Q: A cysteine from the target's redox motif lies at the binding site. The target is a TlpA family protein disulfide reductase from Verrucomicrobiaceae, and the binder is a nanobody.

Target: MKKALFVCALLALPGLGLAKDKKEETAVPSASVDQVRWGTPANEAAFDKDQLKGKVVVVEQWGVHCAPCIASLPNLAKMAKTYEKSGLVIVGLESQNGSKEEITKLINDARVKYPIQSGGSVPVSSSGIPHALVFGADGKLTWHGNPHDEDFEKEVKKALREAKAGAKTESKL

Starting nanobody: QVQLVETGGGLVQPGGSLRLSCTASGFDSPNAWMTWYRQAPGKQRELVAVISSDGKITNYTDSVRGRFTISRDNTKNMVYLQMNSLKPEDTAVYYCNVDYRSSWGQGTQVTVSS

This is the structural model for those sequences.
């Protein structure tokens, strides 16, 4: 006759006292631009994923019904223009099933000239949009977060400086 | 150099209305996108509303949608925030901004209290 042994005793749960710091662990995940699943073109800007090699790439997830996303568009357009000759490429992934008309109206008024895609996905989760990923010229993720974060443009500029330094080293080889 | 001046704040009862104004000066781009932010005590500054350069595109954070209306008059370089059905949680300093990149003004205090 087996008895079910209720070992209630001794869930000494000191391990549950391992409350982690609430804002901990912000290490940048290991990811590559090659892991991005590109969507379909939503504007006339030329896009060729094979032309991204050696570029600093920003992939920005946004949506036509997202007020903070929409508010980011003019700054992203300005950054894309300002840093184009420095090797920056920005690609937007519209993720709220916006119609071509909705997307076109928003990006034209914001003067976006960089590629916009419908759909697609990125290799790193976020709690919401807008969500930007910065890939260095070597294709490795260097930062991700909200593009309204003051660190966003700082991290883009950092990636561009590192790309310039790496290009000089490569040309010596 | 962009200078931003927010006015129209004040003390109002719940359910009341206020209209905020933003005057922008010292910038060369007459067609900039404009935003309203707010910052409650001890909280991060948050986006409230955005308006495109020609005023035809507007959007709002969910907590104010249907109660607040952003508008602009480009002939006067003015942006407005009409705030209706005000709630205690709308209590904050309100700031306008241009293209997210300009310096912040001093803001205007909105207090919603019984």
């Amino acid at each position: 006759m087996k008895k079910a042994l209720f070992v209630c005793a001794l869930l000494a749960l000191p391990g549950l006292g391992l409350a982690k710091d609430k804002k901990e662990e912000t290490a940048v995940p290991s990811a590559s631009v090659d892991q991005v699943r590109w969507g379909t073109p939503a504007n006339e800007a030329a896009f060729d994923k094979d032309q991204l090699k050696g570029k600093v790439v920003v992939v920005e997830q946004w949506g036509v019904h997202c007020a903070p996303c929409i508010a980011s568009l003019p700054n992203l357009a300005k950054m894309a223009k300002t840093y184009e000759k420095s090797g920056l490429v920005i690609v937007g992934l519209e993720s709220q099933n916006g119609s071509k008309e909705e997307i076109t109206k928003l990006i034209n008024d914001a003067r976006v000239k960089y590629p916009i895609q419908s759909g697609g996905s990125v290799p790193v989760s976020s709690s919401g949009i807008p969500h930007a990923l910065v890939f260095g010229a070597d294709g490795k993720l260097t930062w991700h977060g909200n593009p309204h974060d003051e660190d966003f443009e700082k991290e883009v500029k950092k990636a561009l400086r590192e790309a310039k330094a790496g290009a000089k080293t490569e040309s010596k080889l | 150099q962009v200078q931003l001046v927010e006015t129209g704040g004040g003390l109002v009862q719940p359910g009341g209305s206020l209209r905020l104004s933003c005057t922008a000066s010292g910038f060369d781009s007459p067609n900039a996108w404009m935003t309203w932010y707010r910052q409650a005590p001890g909280k991060q500054r948050e986006l409230v509303a955005v308006i495109s350069s020609d005023g035809k595109i507007t959007n709002y954070t969910d907590s104010v949608r249907g109660r607040f209306t952003i508008s602009r008059d480009n002939t006067k370089n003015m942006v407005y925030l009409q705030m209706n059905s005000l709630k205690p949680e709308d209590t904050a300093v309100y700031y306008c901004n241009v293209d997210y990149r300009s310096s912040w003004g001093q803001g205007t205090q909105v207090t919603v209290s019984s």

How do they meet?

A: Every structure and binding outcome here is predicted by computer, not measured. Numbering runs sequentially along each chain, without an antibody scheme. The nanobody's Trp33, in CDR1, rests on target Ile70, Pro74, Asp109 and Ala110. Its framework Leu47 and CDR2 residues Val50, Ile57 and Asn59 cover neighboring helical surface, while CDR3 reaches target Asn75 and His148.

Q: If the nanobody is mutated from serine 53 to glutamate, does it bind more tightly or more weakly?

A: Neither; predicted binding is about the same. This CDR2 serine has no steady partner. Glutamate forms a salt bridge with target Arg111, but without evident benefit, so the starting design remains the incumbent.

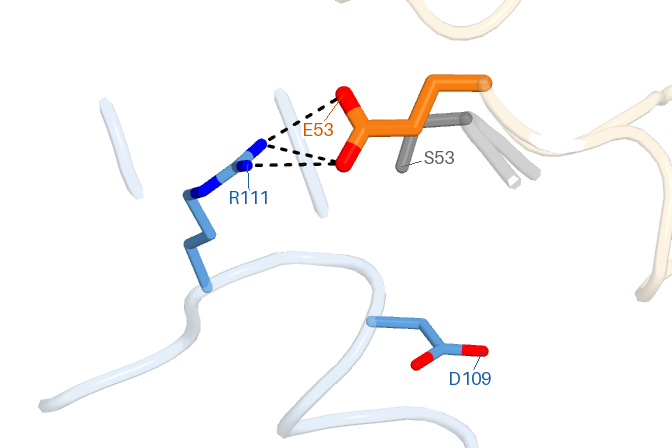
Serine 53 to glutamate near target Asp109 and Arg111, with the old side chain gray, the new one orange and target residues blue. Here and below, any dashes link polar atoms that lie close in one sampled model; a bond that most other predictions lack is treated as absent in the text.

Q: What is the expected effect of tyrosine 100 to phenylalanine?

A: Essentially none. In CDR3, tyrosine lies against target Ser72 and His148. Phenylalanine keeps both and adds Ala71 and Asn75, suggesting the hydroxyl is dispensable. Tyrosine stays.

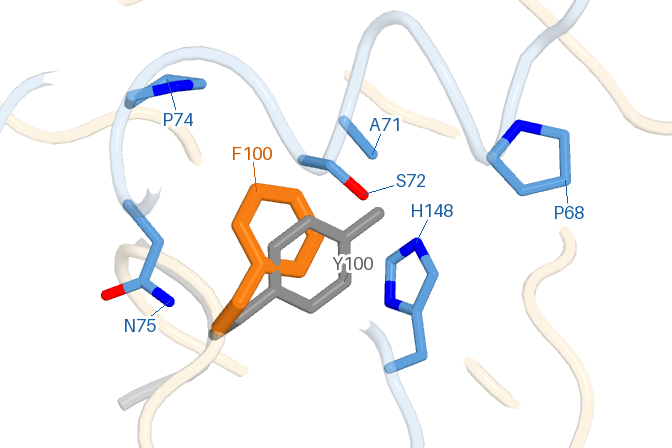
Tyrosine 100 to phenylalanine among target Ala71, Ser72, Asn75 and His148.

Q: Which way does binding move with arginine 101 to lysine?

A: Neither way, in the prediction. This CDR3 arginine hydrogen-bonds to target Asn75. Lysine instead leans on Asn75 and pairs with Glu153, apparently an even trade. Arginine stays.

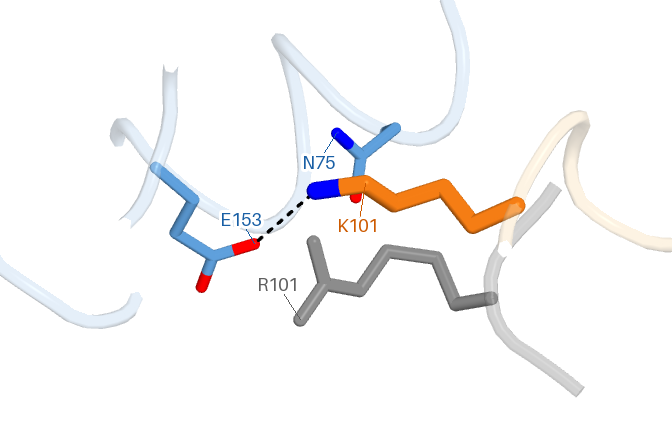
Arginine 101 to lysine beside target Asn75 and Glu153.

Q: Is lysine 56 to serine better or worse than the incumbent?

A: Better; predicted binding improves, and this mutant becomes the incumbent. The CDR2 lysine has no stable contact, while serine grazes target Lys105 and Asp109. Removing a long, positive side chain near Lys105 may matter more than those light touches.

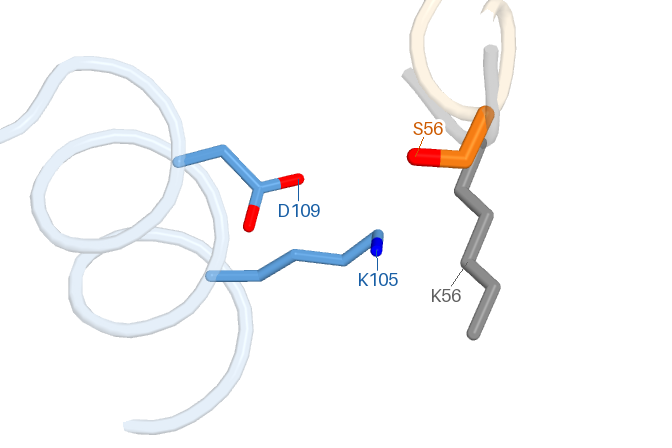
Lysine 56 to serine near target Lys105 and Asp109.

Q: What should I expect from aspartate 28 to threonine?

A: No real effect on predicted binding. Neither residue engages the target from this CDR1 position. Elsewhere, the nanobody's Tyr100 settles against target Asn75, but the incumbent stands.

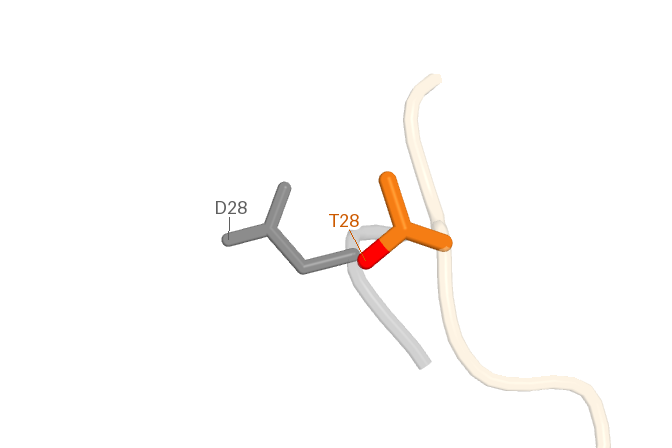
Aspartate 28 to threonine, with the old binder laid onto the new pose and no target residue close enough to draw.

Q: In which direction do serine 56 to histidine and tyrosine 100 to glutamate together take binding?

A: Downward, by prediction, so both are dropped. Histidine brushes target Lys105 but loses serine's touch on Asp109. Glutamate exchanges tyrosine's now faint contact with Asn75 for a salt bridge to Lys78. Either mutation could be responsible.

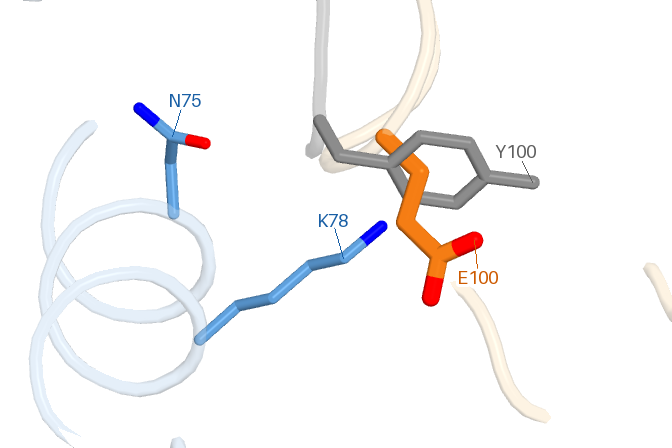
Tyrosine 100 to glutamate near target Asn75 and Lys78.

Q: Would serine 56 to tyrosine bind better or worse?

A: Far worse, the prediction says, and serine stays. The mutant has no reliable docking position, so its contacts are unknown. A large ring plausibly crowds the spot where serine skims target Lys105 and Asp109.

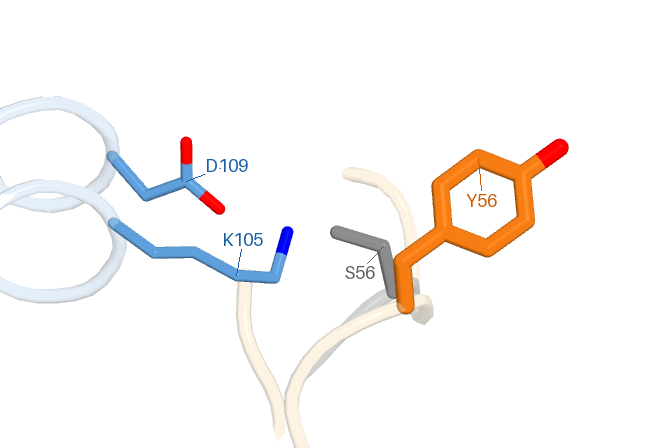
Serine 56 to tyrosine, laid onto the earlier pose beside target Lys105 and Asp109.

Q: What is the expected effect of threonine 35 to valine with valine 50 to glycine?

A: A large loss of predicted binding; neither is kept. In the incumbent, CDR1's Thr35 grazes target Ala71 and Val50 sits against it. The mutant cannot be placed with confidence. Glycine would remove that nonpolar cover, though the mutations' effects cannot be separated.

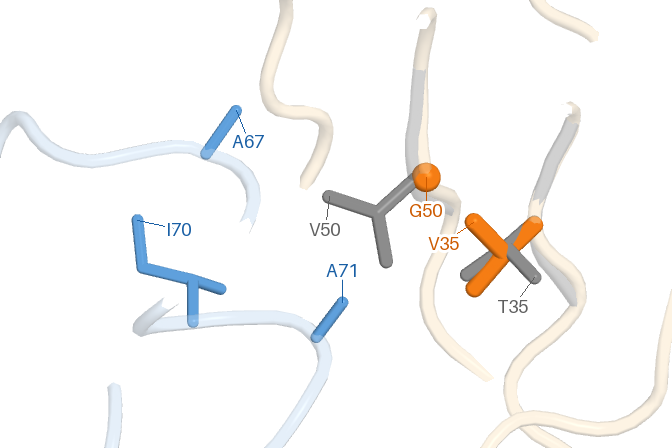
Threonine 35 to valine and valine 50 to glycine, laid onto the earlier pose near target Ala67, Ile70 and Ala71.

Q: Which way does binding go with aspartate 99 to asparagine plus tyrosine 100 to asparagine?

A: Upward in the prediction, making this the incumbent. CDR3 position 99 loses its charge but still brushes target Pro74 and Asn75. Asn100 replaces a glancing contact with Asn75 by a hydrogen bond to His148. That bond may help, but neither mutation appears alone.

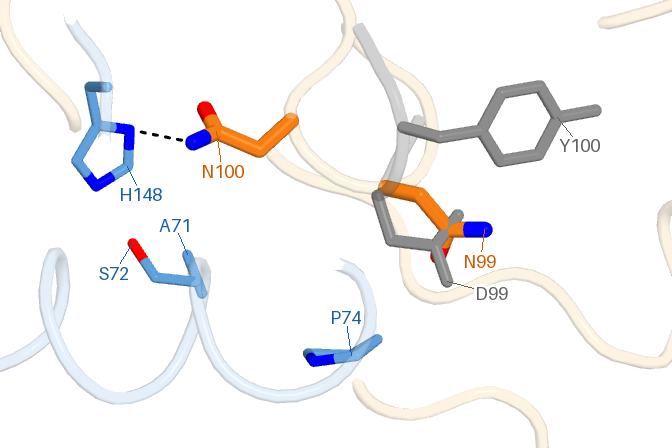
Aspartate 99 and tyrosine 100, each to asparagine, near target Ala71, Ser72, Pro74 and His148, with the old binder laid onto the new pose.

Q: Does valine 50 to threonine bind better or worse?

A: Predicted binding is far worse, so valine stays. Its contact with target Ala71 gives way to no dependable pose. Threonine is nearly the same shape, which suggests this spot needs a nonpolar surface and tolerates a hydroxyl poorly.

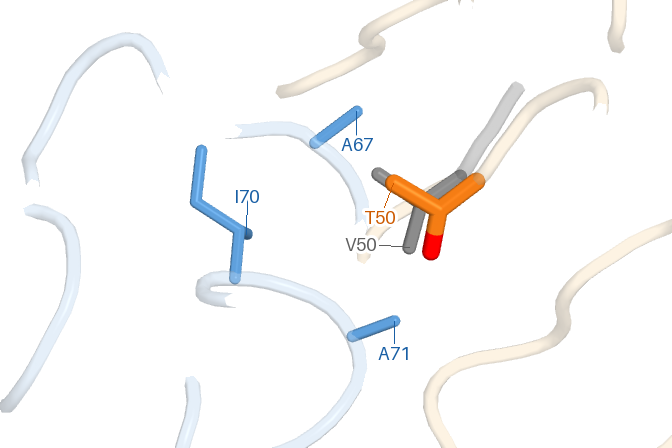
Valine 50 to threonine near target Ala67, Ile70 and Ala71.

Q: What do you expect from serine 56 to proline with arginine 101 to lysine?

A: Sharply diminished predicted binding; the incumbent holds. Ser56 now hydrogen-bonds to target Asp109, which proline merely grazes. Lys101 leaves arginine's position near the like-charged Lys78 but finds no partner, and the nanobody's Tyr37 loses its hydrogen bond to target His148. Proline is the likelier cause, since the lysine mutation is neutral in the starting design.

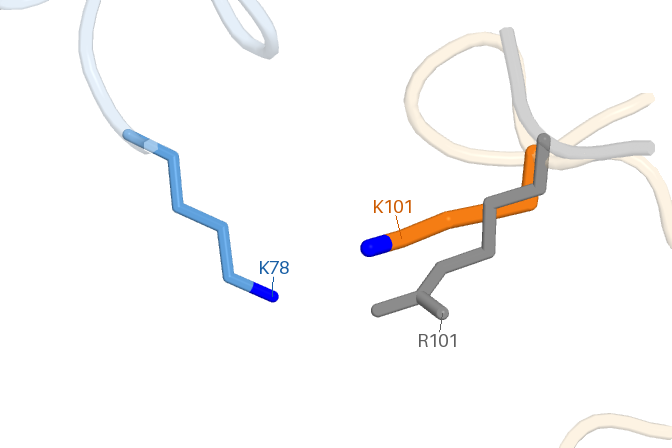
Arginine 101 to lysine near target Lys78.

Q: In which direction does serine 56 to aspartate shift binding?

A: There is no clear predicted shift, and serine stays. Aspartate gives up the hydrogen bond to target Asp109 and forms a salt bridge with Lys105. Its charge also sits near Asp109, so attraction and repulsion may cancel.

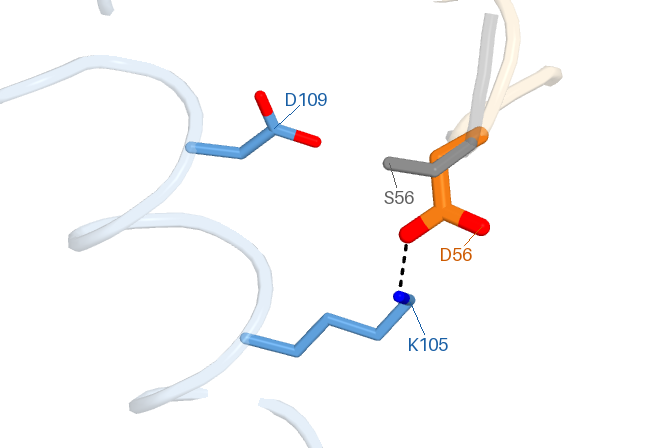
Serine 56 to aspartate beside target Lys105 and Asp109.

Q: Is serine 56 to threonine with asparagine 100 to arginine better or worse?

A: Worse; predicted binding drops, and neither carries forward. Threonine hydrogen-bonds to target Lys105 instead of Asp109. Arginine loses the bond to His148 and only skims Asn75. Either lost bond could contribute.

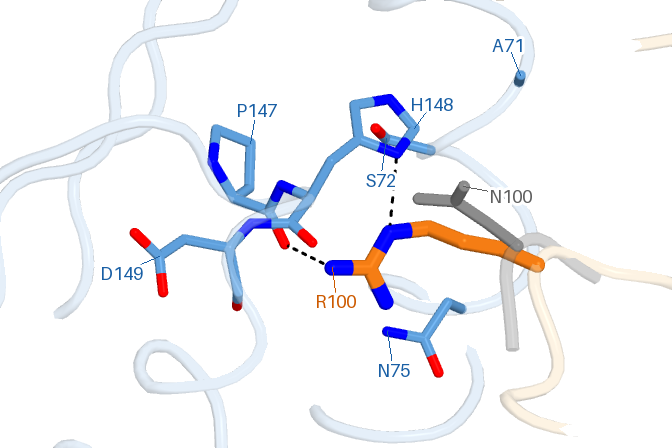
Asparagine 100 to arginine near target Asn75, Pro147 and His148.

Q: What is the expected effect of serine 53 to aspartate with serine 102 to tyrosine?

A: They are expected to enhance binding, and both join the incumbent. Neither serine has a steady contact. Asp53 forms a salt bridge with target Arg111, Tyr102 in CDR3 finds no lasting partner, and the nanobody's Val50 gains contact with target Ala67. Glutamate's similar bridge brings no gain in the starting design, so the credit is uncertain.

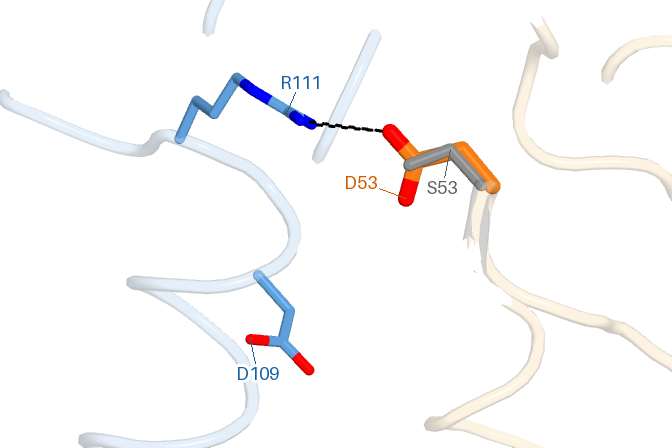
Serine 53 to aspartate near target Asp109 and Arg111.

Q: Which way does asparagine 99 to proline move binding?

A: Upward, according to the prediction, and proline is kept. In the incumbent, Asn99 touches and hydrogen-bonds to target His148; proline rests on Ala71 instead. The nanobody's Asn100 and Tyr102 gain hydrogen bonds to the backbone of target Pro147 and His148, respectively. Proline's rigid ring may hold CDR3 in a shape that suits that loop.

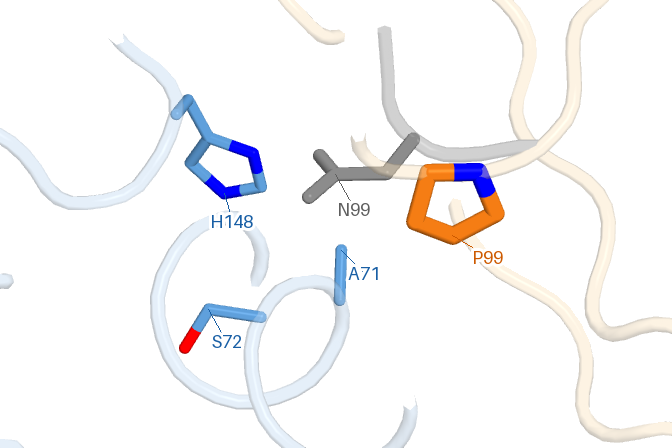
Asparagine 99 to proline near target Ala71, Ser72 and His148.

Q: Which design is best overall?

A: That last mutant, carrying Asp53, Ser56, Pro99, Asn100 and Tyr102. Its interface is confidently modelled, and it is predicted to bind far better than the start.

Final nanobody: QVQLVETGGGLVQPGGSLRLSCTASGFDSPNAWMTWYRQAPGKQRELVAVISDDGSITNYTDSVRGRFTISRDNTKNMVYLQMNSLKPEDTAVYYCNVPNRYSWGQGTQVTVSS

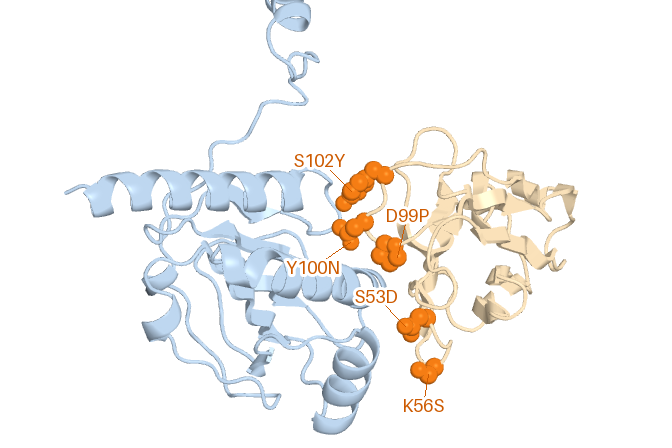
The final complex, with the target pale blue, the binder pale orange and side chains that differ from the start as orange spheres.

Q: What does this target want from a binder?

A: The predictions favor nonpolar cover over target Ala67, Pro68, Ile70, Ala71 and Pro74, supplied by the nanobody's Trp33, Leu47, Val50 and Pro99, with Asn59 alongside. Ile57 lies against target Lys105, Leu106 and Asp109. Beside it, position 56 does best with a small polar residue such as serine, while Asp53 pairs with target Arg111. In CDR3, the predictions favor proline followed by hydrogen-bonding side chains, with Asn100 and Tyr102 reaching the target's backbone at Pro147 and His148.

They argue against a hydroxyl at nanobody position 50, bulk at 56 and, less certainly, glycine at 50, proline at 56 or charge at 100. A new salt bridge alone is no assurance of better predicted binding.